Designing a minibinder against integration host factor

The target was integration host factor from Pseudonocardiales bacterium, possibly a single domain of the protein.

Target sequence: MALPTLTPQQRQDALRKAAAARTARKQLCAAIARGELTIPEVLDRATTDSMVAKTRVTQLLKSVPGYGEVKVTALMEQTGIAPSRRAGGLGERQRRALCDALR

Starting binder sequence: SKKKKAIEKAIEKIFVDLVVELFLKQYADKKPKKKDIEKLGKKFAKLVLGGKAGKAYSALAGPIKKLGLDLDDAVSDLEDIWEEMMKLLNQ

All structures and effects described here were computed, and none was measured.

The first mutant combined I14G in helix 1 with E84T and L89E in helix 4, and was predicted to bind much worse than the starting design. The binder's Ile14 and Leu89 had both rested against the target's N-terminal stretch around Pro4 and Leu6. Glycine and glutamate gave up that nonpolar packing, whereas Thr84 still met the target's Ala14 and Lys17. The lost packing was the likelier cause, and the starting design remained the incumbent.

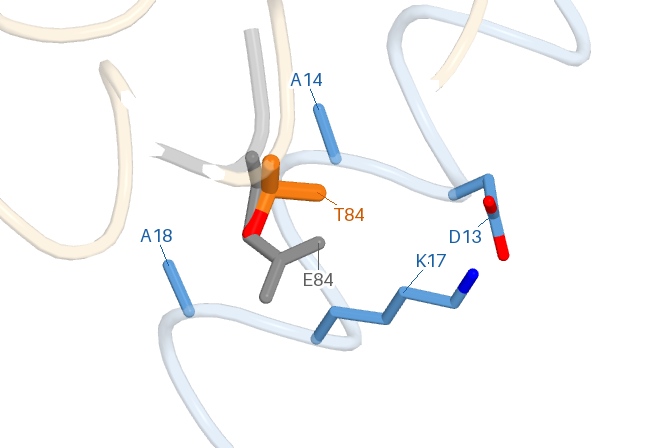
E84T beside target Asp13, Ala14, Lys17 and Ala18, with the old side chain in gray, the new one in orange and target residues in blue. Only one of the repeated predictions is pictured each time, with dashes for its possible hydrogen bonds; the text goes by what most predictions agree on, which may be fewer bonds.

I7A, E21R and L22M in helix 1, with E84D in helix 4, left predicted binding about the same and were not kept. Position 21 lost its salt bridge to target Arg11, but binder Asp17 formed one instead, perhaps compensating. Ala7 still reached target Pro4, while Met22 leaned on target Ala18 and Asp84 hydrogen-bonded to that alanine's backbone.

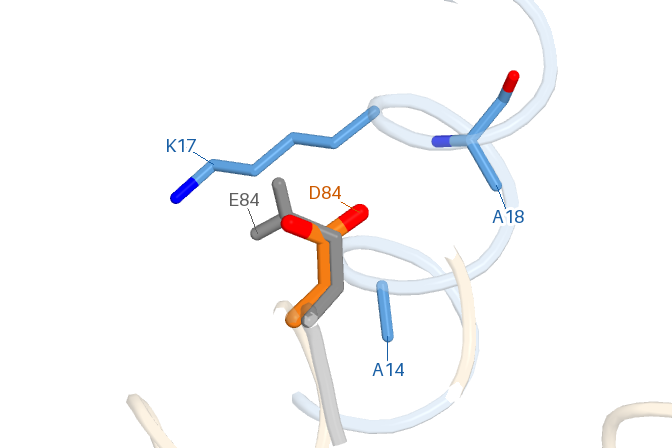
E84D with target Ala14, Lys17 and Ala18.

Predicted binding also hardly changed with I7V and A10T in helix 1 and D72Q in helix 4, so the incumbent stayed. Both new helix 1 residues remained against target Pro4. Gln72 exchanged the aspartate's salt bridge with target Lys62 for a hydrogen bond to target Thr58, apparently a fair trade.

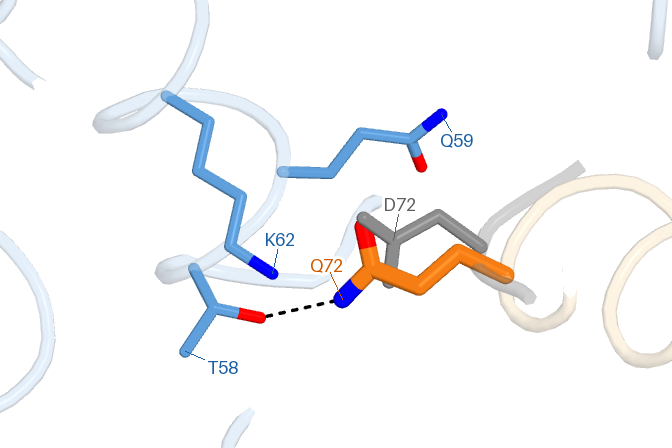
D72Q with target Thr58, Gln59 and Lys62.

A mutant carrying L18F, E21H, Y57K in helix 3 and D73N in helix 4 was predicted to bind worse. Phe18 extended its reach to target Leu6 and Ala14, but binder Ile14 came away from target Thr5 and Leu6. Lys57 found a hydrogen bond to target Thr58. Removing two acids broke salt bridges from position 21 to target Arg11 and from position 73 to target Arg22 and Lys26, a plausible cost on such a basic surface.

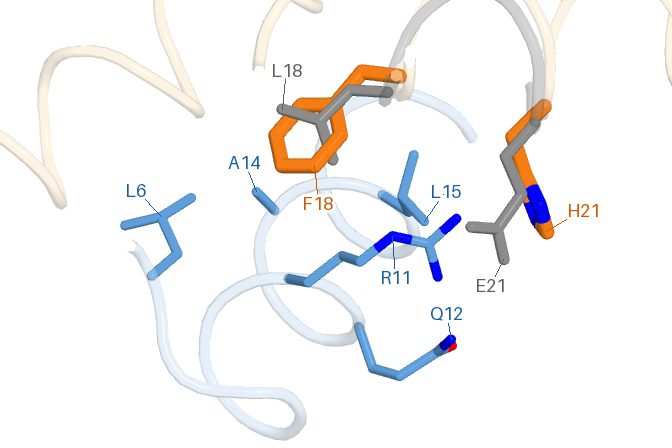
L18F and E21H with target Leu6, Arg11, Gln12, Ala14 and Leu15.

I7S and Y27E in helix 1, together with Q91R at the C-terminus, made no appreciable difference to predicted binding and were dropped. Even serine maintained the contact with target Pro4. Glu27 replaced the tyrosine's packing and hydrogen bond at target Arg22 with a salt bridge, and Arg91 found no lasting partner.

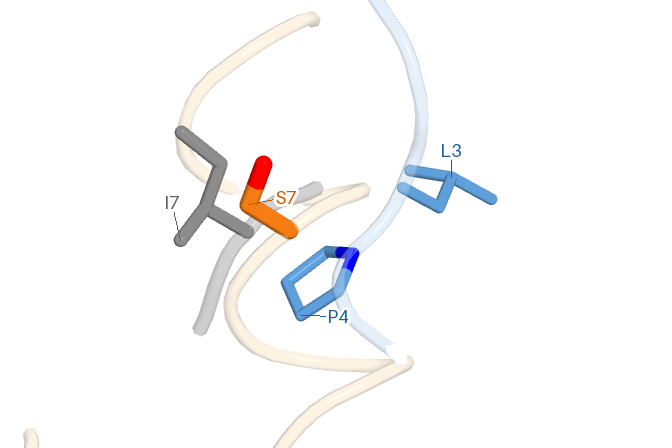
I7S with target Leu3 and Pro4.

Combining E21M with the helix 4 mutations S76Y, D80R and I81F was predicted to impair binding severely. Tyr76 and Phe81 spread over more of the target's long helix, but Met21 could not bridge to target Arg11. Arg80 gave up the aspartate's salt bridge with target Arg25 and brought a positive charge near target Arg86, and binder Asp77 lost Arg25 too. The disrupted charge pairing probably outweighed the extra packing.

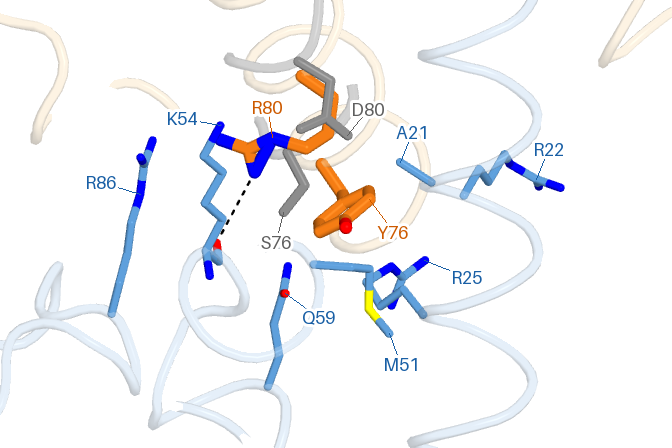
S76Y and D80R with target Ala21, Arg22, Arg25, Lys54 and Arg86 among the surrounding residues.

I7R, D73E and E84N together were predicted to improve binding, and this mutant became the incumbent. Arg7 stayed against target Pro4, and Glu73 preserved the salt bridges to target Arg22 and Lys26. Asn84 added a hydrogen bond to the backbone of target Ala14. Elsewhere, binder Asp70 paired with target Lys62 and binder Asp72 hydrogen-bonded to target Thr58. These added polar contacts may explain the gain, though no single mutation could be credited.

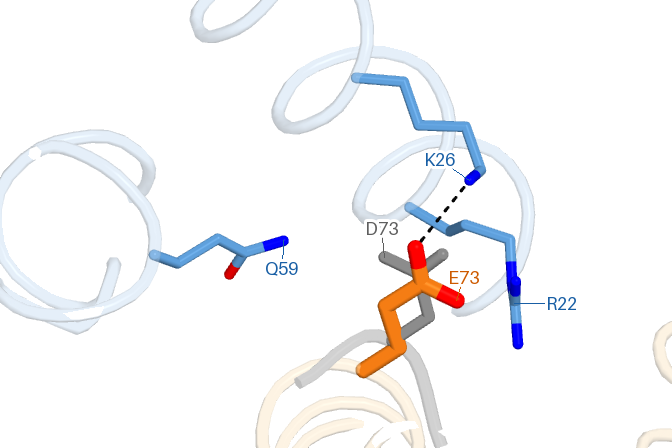
D73E with target Arg22, Lys26 and Gln59.

The helix 4 mutations E79Q, I81P and L88E were predicted to weaken binding relative to the new incumbent. Gln79 held target Arg56 and Arg86 by hydrogen bonds where glutamate had made salt bridges. Glu88 lost the leucine's contact with target Leu6 and sat near the like-charged target Asp13. Pro81 touched target Ala18, but proline may also have strained the helix.

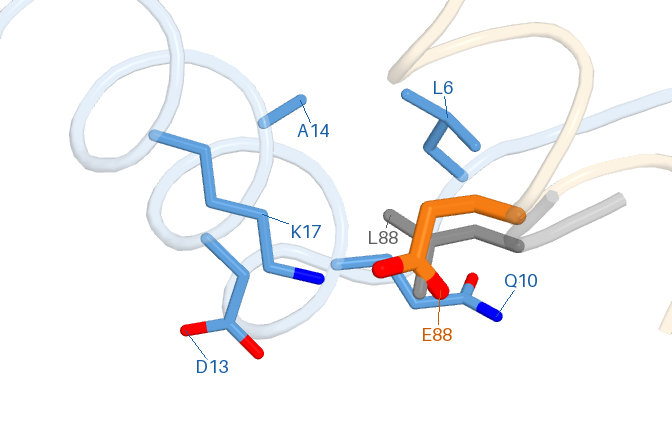
L88E with target Leu6, Gln10, Asp13, Ala14 and Lys17.

With A10G, E21D, Y57S and E83L, the binder was again predicted to bind worse. Gly10 only grazed target Pro4, and Leu83 in helix 4 forfeited a salt bridge to target Lys54. Ser57 hydrogen-bonded to target Arg56 but was too small to cover target Pro83 and Ser84 as tyrosine had. A salt bridge from Asp21 to target Arg11 seemingly did not offset these losses.

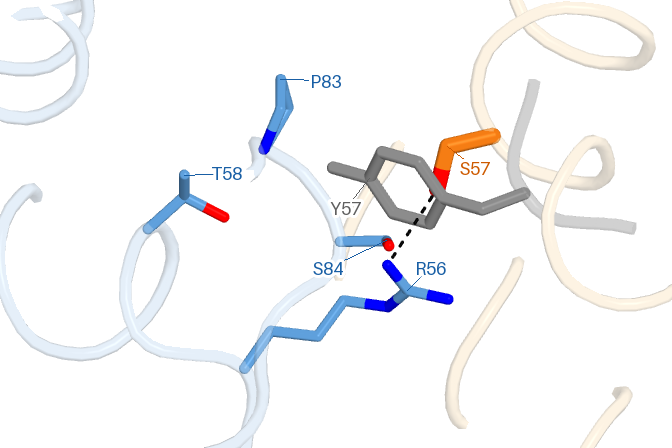
Y57S with target Arg56, Thr58, Pro83 and Ser84.

D17S, L22F and Q26H in helix 1, plus Y57K, were predicted to bind better as a set and were carried forward in a new incumbent. Ser17 hydrogen-bonded to target Arg11, where aspartate had lacked a steady partner. Leu22 had only skimmed the target, but Phe22 lay across its Leu15, Ala18, Ala19 and Arg22, a largely nonpolar patch suited to an aromatic ring. His26 added a backbone hydrogen bond to target Arg22. Lys57 hydrogen-bonded to target Thr58 and the backbone of Pro83, despite the nearby charge of Arg56. Y57K had also appeared in an earlier, poorer mutant, so it did not guarantee a gain.

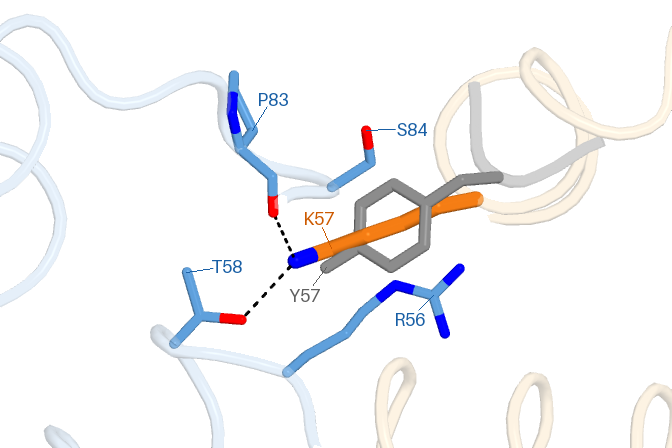
Y57K with target Arg56, Thr58, Pro83 and Ser84.

A large loss of binding was predicted for R7W, K57Y, D72G and D77W. Trp7 simply stayed on target Pro4, while restoring Tyr57 removed the lysine's hydrogen bonds. Gly72 abandoned the aspartate's links to target Thr58, Gln59 and Lys62, and Trp77 in helix 4 lost salt bridges to target Arg22 and Arg25. Stripping both acids from this basic region probably did much of the damage.

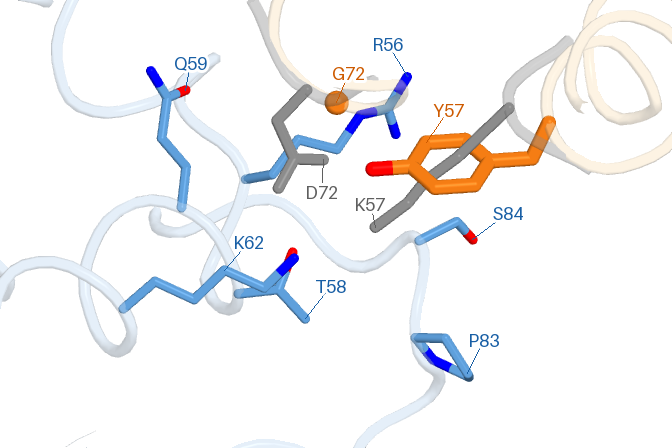
K57Y and D72G with target Arg56, Thr58, Gln59, Lys62, Pro83 and Ser84.

R7L, F22L and S76Q gave a mutant predicted to bind far worse. Leu7 kept target Pro4, and Gln76 even gained a hydrogen bond to the backbone of target Lys54. Leu22, however, no longer reached target Ala19 or Arg22, and binder His26 lost its backbone hydrogen bond to that arginine. This suggested that the phenylalanine mattered, although it was not reverted alone.

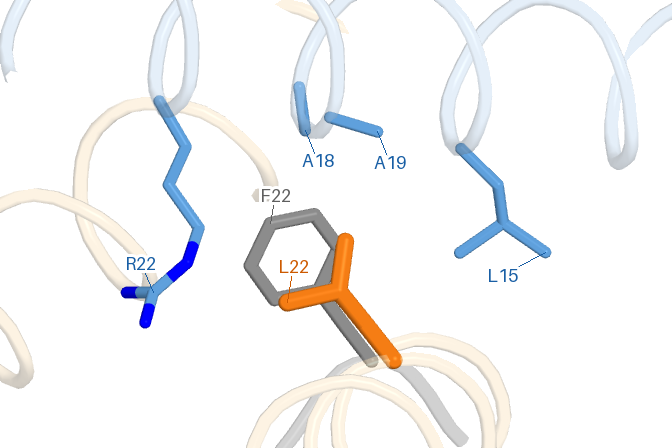
F22L with target Leu15, Ala18, Ala19 and Arg22.

The combination of L18F, F22Q, D77K and L89Y was predicted to impair binding greatly. The complex could not be modelled reliably, so the new contacts were unknown. The mutations removed the ring at position 22 and put a positive charge where Asp77 had paired with target Arg22 and Arg25, either of which could have contributed.

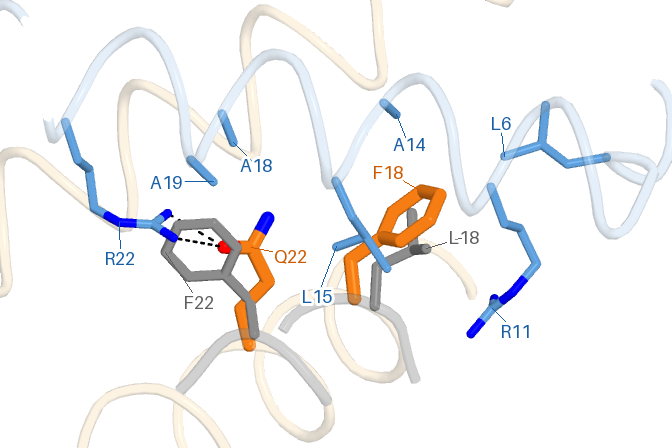
F22Q and L18F with target Leu6, Arg11, Ala14, Leu15, Ala18, Ala19 and Arg22.

Predicted binding fell sharply with A6M in helix 1, F22V, D72E and D80P. Met6 gained a contact with target Leu3, but Val22 scarcely reached the patch that phenylalanine had covered. Glu72 kept its hydrogen bonds while losing the salt bridge to target Lys62. Pro80 gave up salt bridges to target Arg25 and Lys54 and may have distorted helix 4.

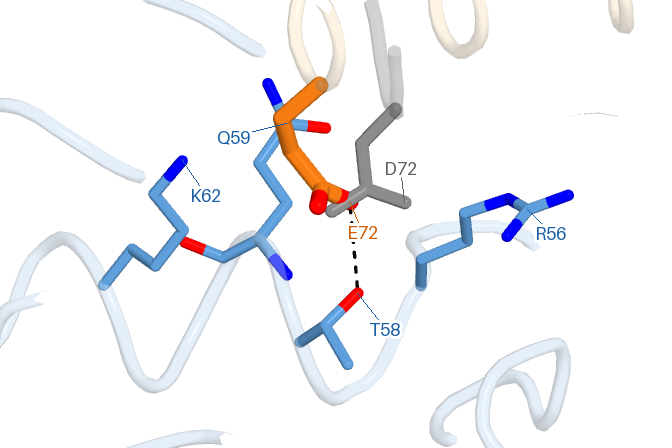
D72E with target Arg56, Thr58, Gln59 and Lys62.

E21D, Y27F, K57V and D72E were predicted to impair binding. Asp21 retained target Arg11 but fell short of Gln12 and Leu15. Lacking a hydroxyl, Phe27 could not hydrogen-bond to target Arg22, and Val57 lost the bonds to target Thr58 and Pro83. Glu72 bridged to target Lys62, but binder Asp70 no longer did. Several small polar losses seem to have added up.

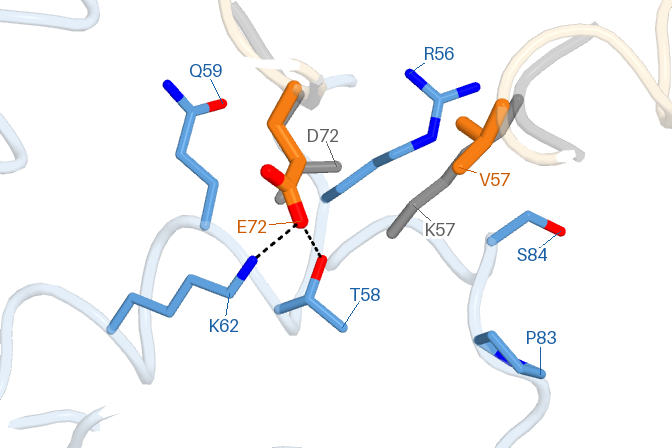
D72E and K57V with target Arg56, Thr58, Gln59, Lys62, Pro83 and Ser84.

The mutant with R7Q, L18N, V75Q and L88A was also predicted to bind worse. Gln7 and, in helix 4, Gln75 changed little, and Asn18 stayed against target Arg11 and Leu15 while adding a hydrogen bond to the arginine. Ala88 made a backbone hydrogen bond to target Gln10 but lost the leucine's packing against target Leu6, Gln10 and Ala14, the most evident cost.

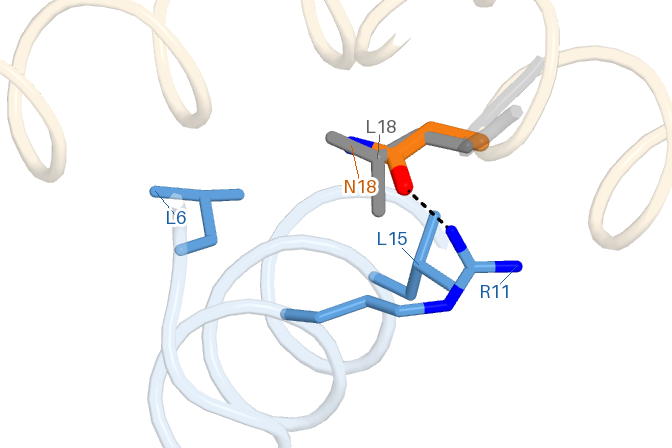
L18N with target Leu6, Arg11 and Leu15.

A6L, I11V, L18Q and N84L had little effect on predicted binding and were not adopted. Positions 6 and 11 in helix 1 remained marginal, and Gln18 still lay against target Leu15. Leu84 swapped the hydrogen bond to target Ala14 for broader packing on target Ala14, Lys17 and Ala18, which may have balanced the loss.

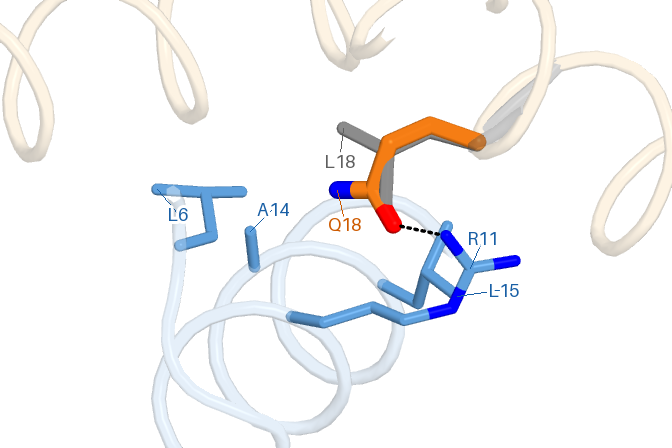
L18Q with target Leu6, Arg11, Ala14 and Leu15.

R7M, Y27E and D72E were predicted to make binding worse. Met7 kept target Pro4, and Glu27 formed a salt bridge with target Arg22, but binder His26 lost its hold on that arginine. Glu72 no longer touched target Arg56 or bonded to the backbone of target Gln59. Y27E had been tolerated before His26 was introduced, so its effect may depend on its neighbours.

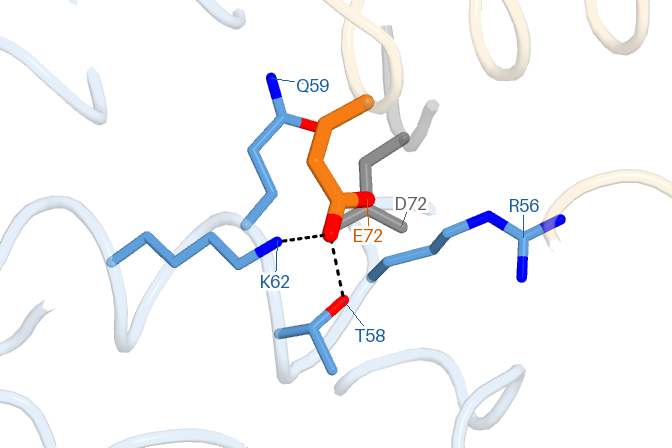
D72E with target Arg56, Thr58, Gln59 and Lys62.

The best design overall carried I7R, D17S, L22F, Q26H, Y57K, D73E and E84N. It was predicted to bind far better than the start, with a confidently modelled interface.

Final binder sequence: SKKKKAREKAIEKIFVSLVVEFFLKHYADKKPKKKDIEKLGKKFAKLVLGGKAGKAKSALAGPIKKLGLDLDEAVSDLEDIWENMMKLLNQ

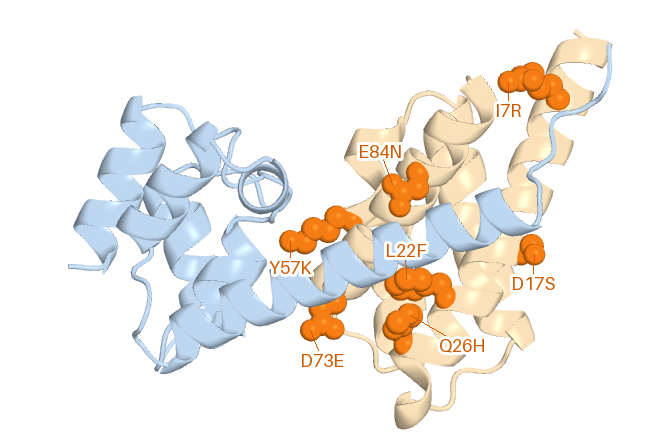
The final complex, with the target in pale blue, the binder in pale orange and side chains that differ from the start as orange spheres.

Against this target, the predictions favored an acidic face on binder helix 4 and its preceding loop. Asp70 and Asp72 met target Lys62, Glu73 met Lys26, Asp77 met Arg22 and Arg25, Glu79 met Arg56 and Arg86, Asp80 met Arg25 and Lys54, and Glu83 met Lys54. They also favored nonpolar anchors: binder Phe22 on the patch around target Leu15 and Ala19, and binder Ile14, Leu88 and Leu89 near target Leu6. Hydrogen-bonding side chains at binder positions 17, 21, 26, 27 and 57 completed the interface, while positions 7, 18 and 84 accepted more variety.

The predictions argued against smaller residues at position 22, trimming or charging the other nonpolar anchors, positive charges at 77 or 80, and proline in helix 4. Every mutant with glutamate at 72 was also predicted to bind worse. Because mutations always came in groups, these preferences remain inferences.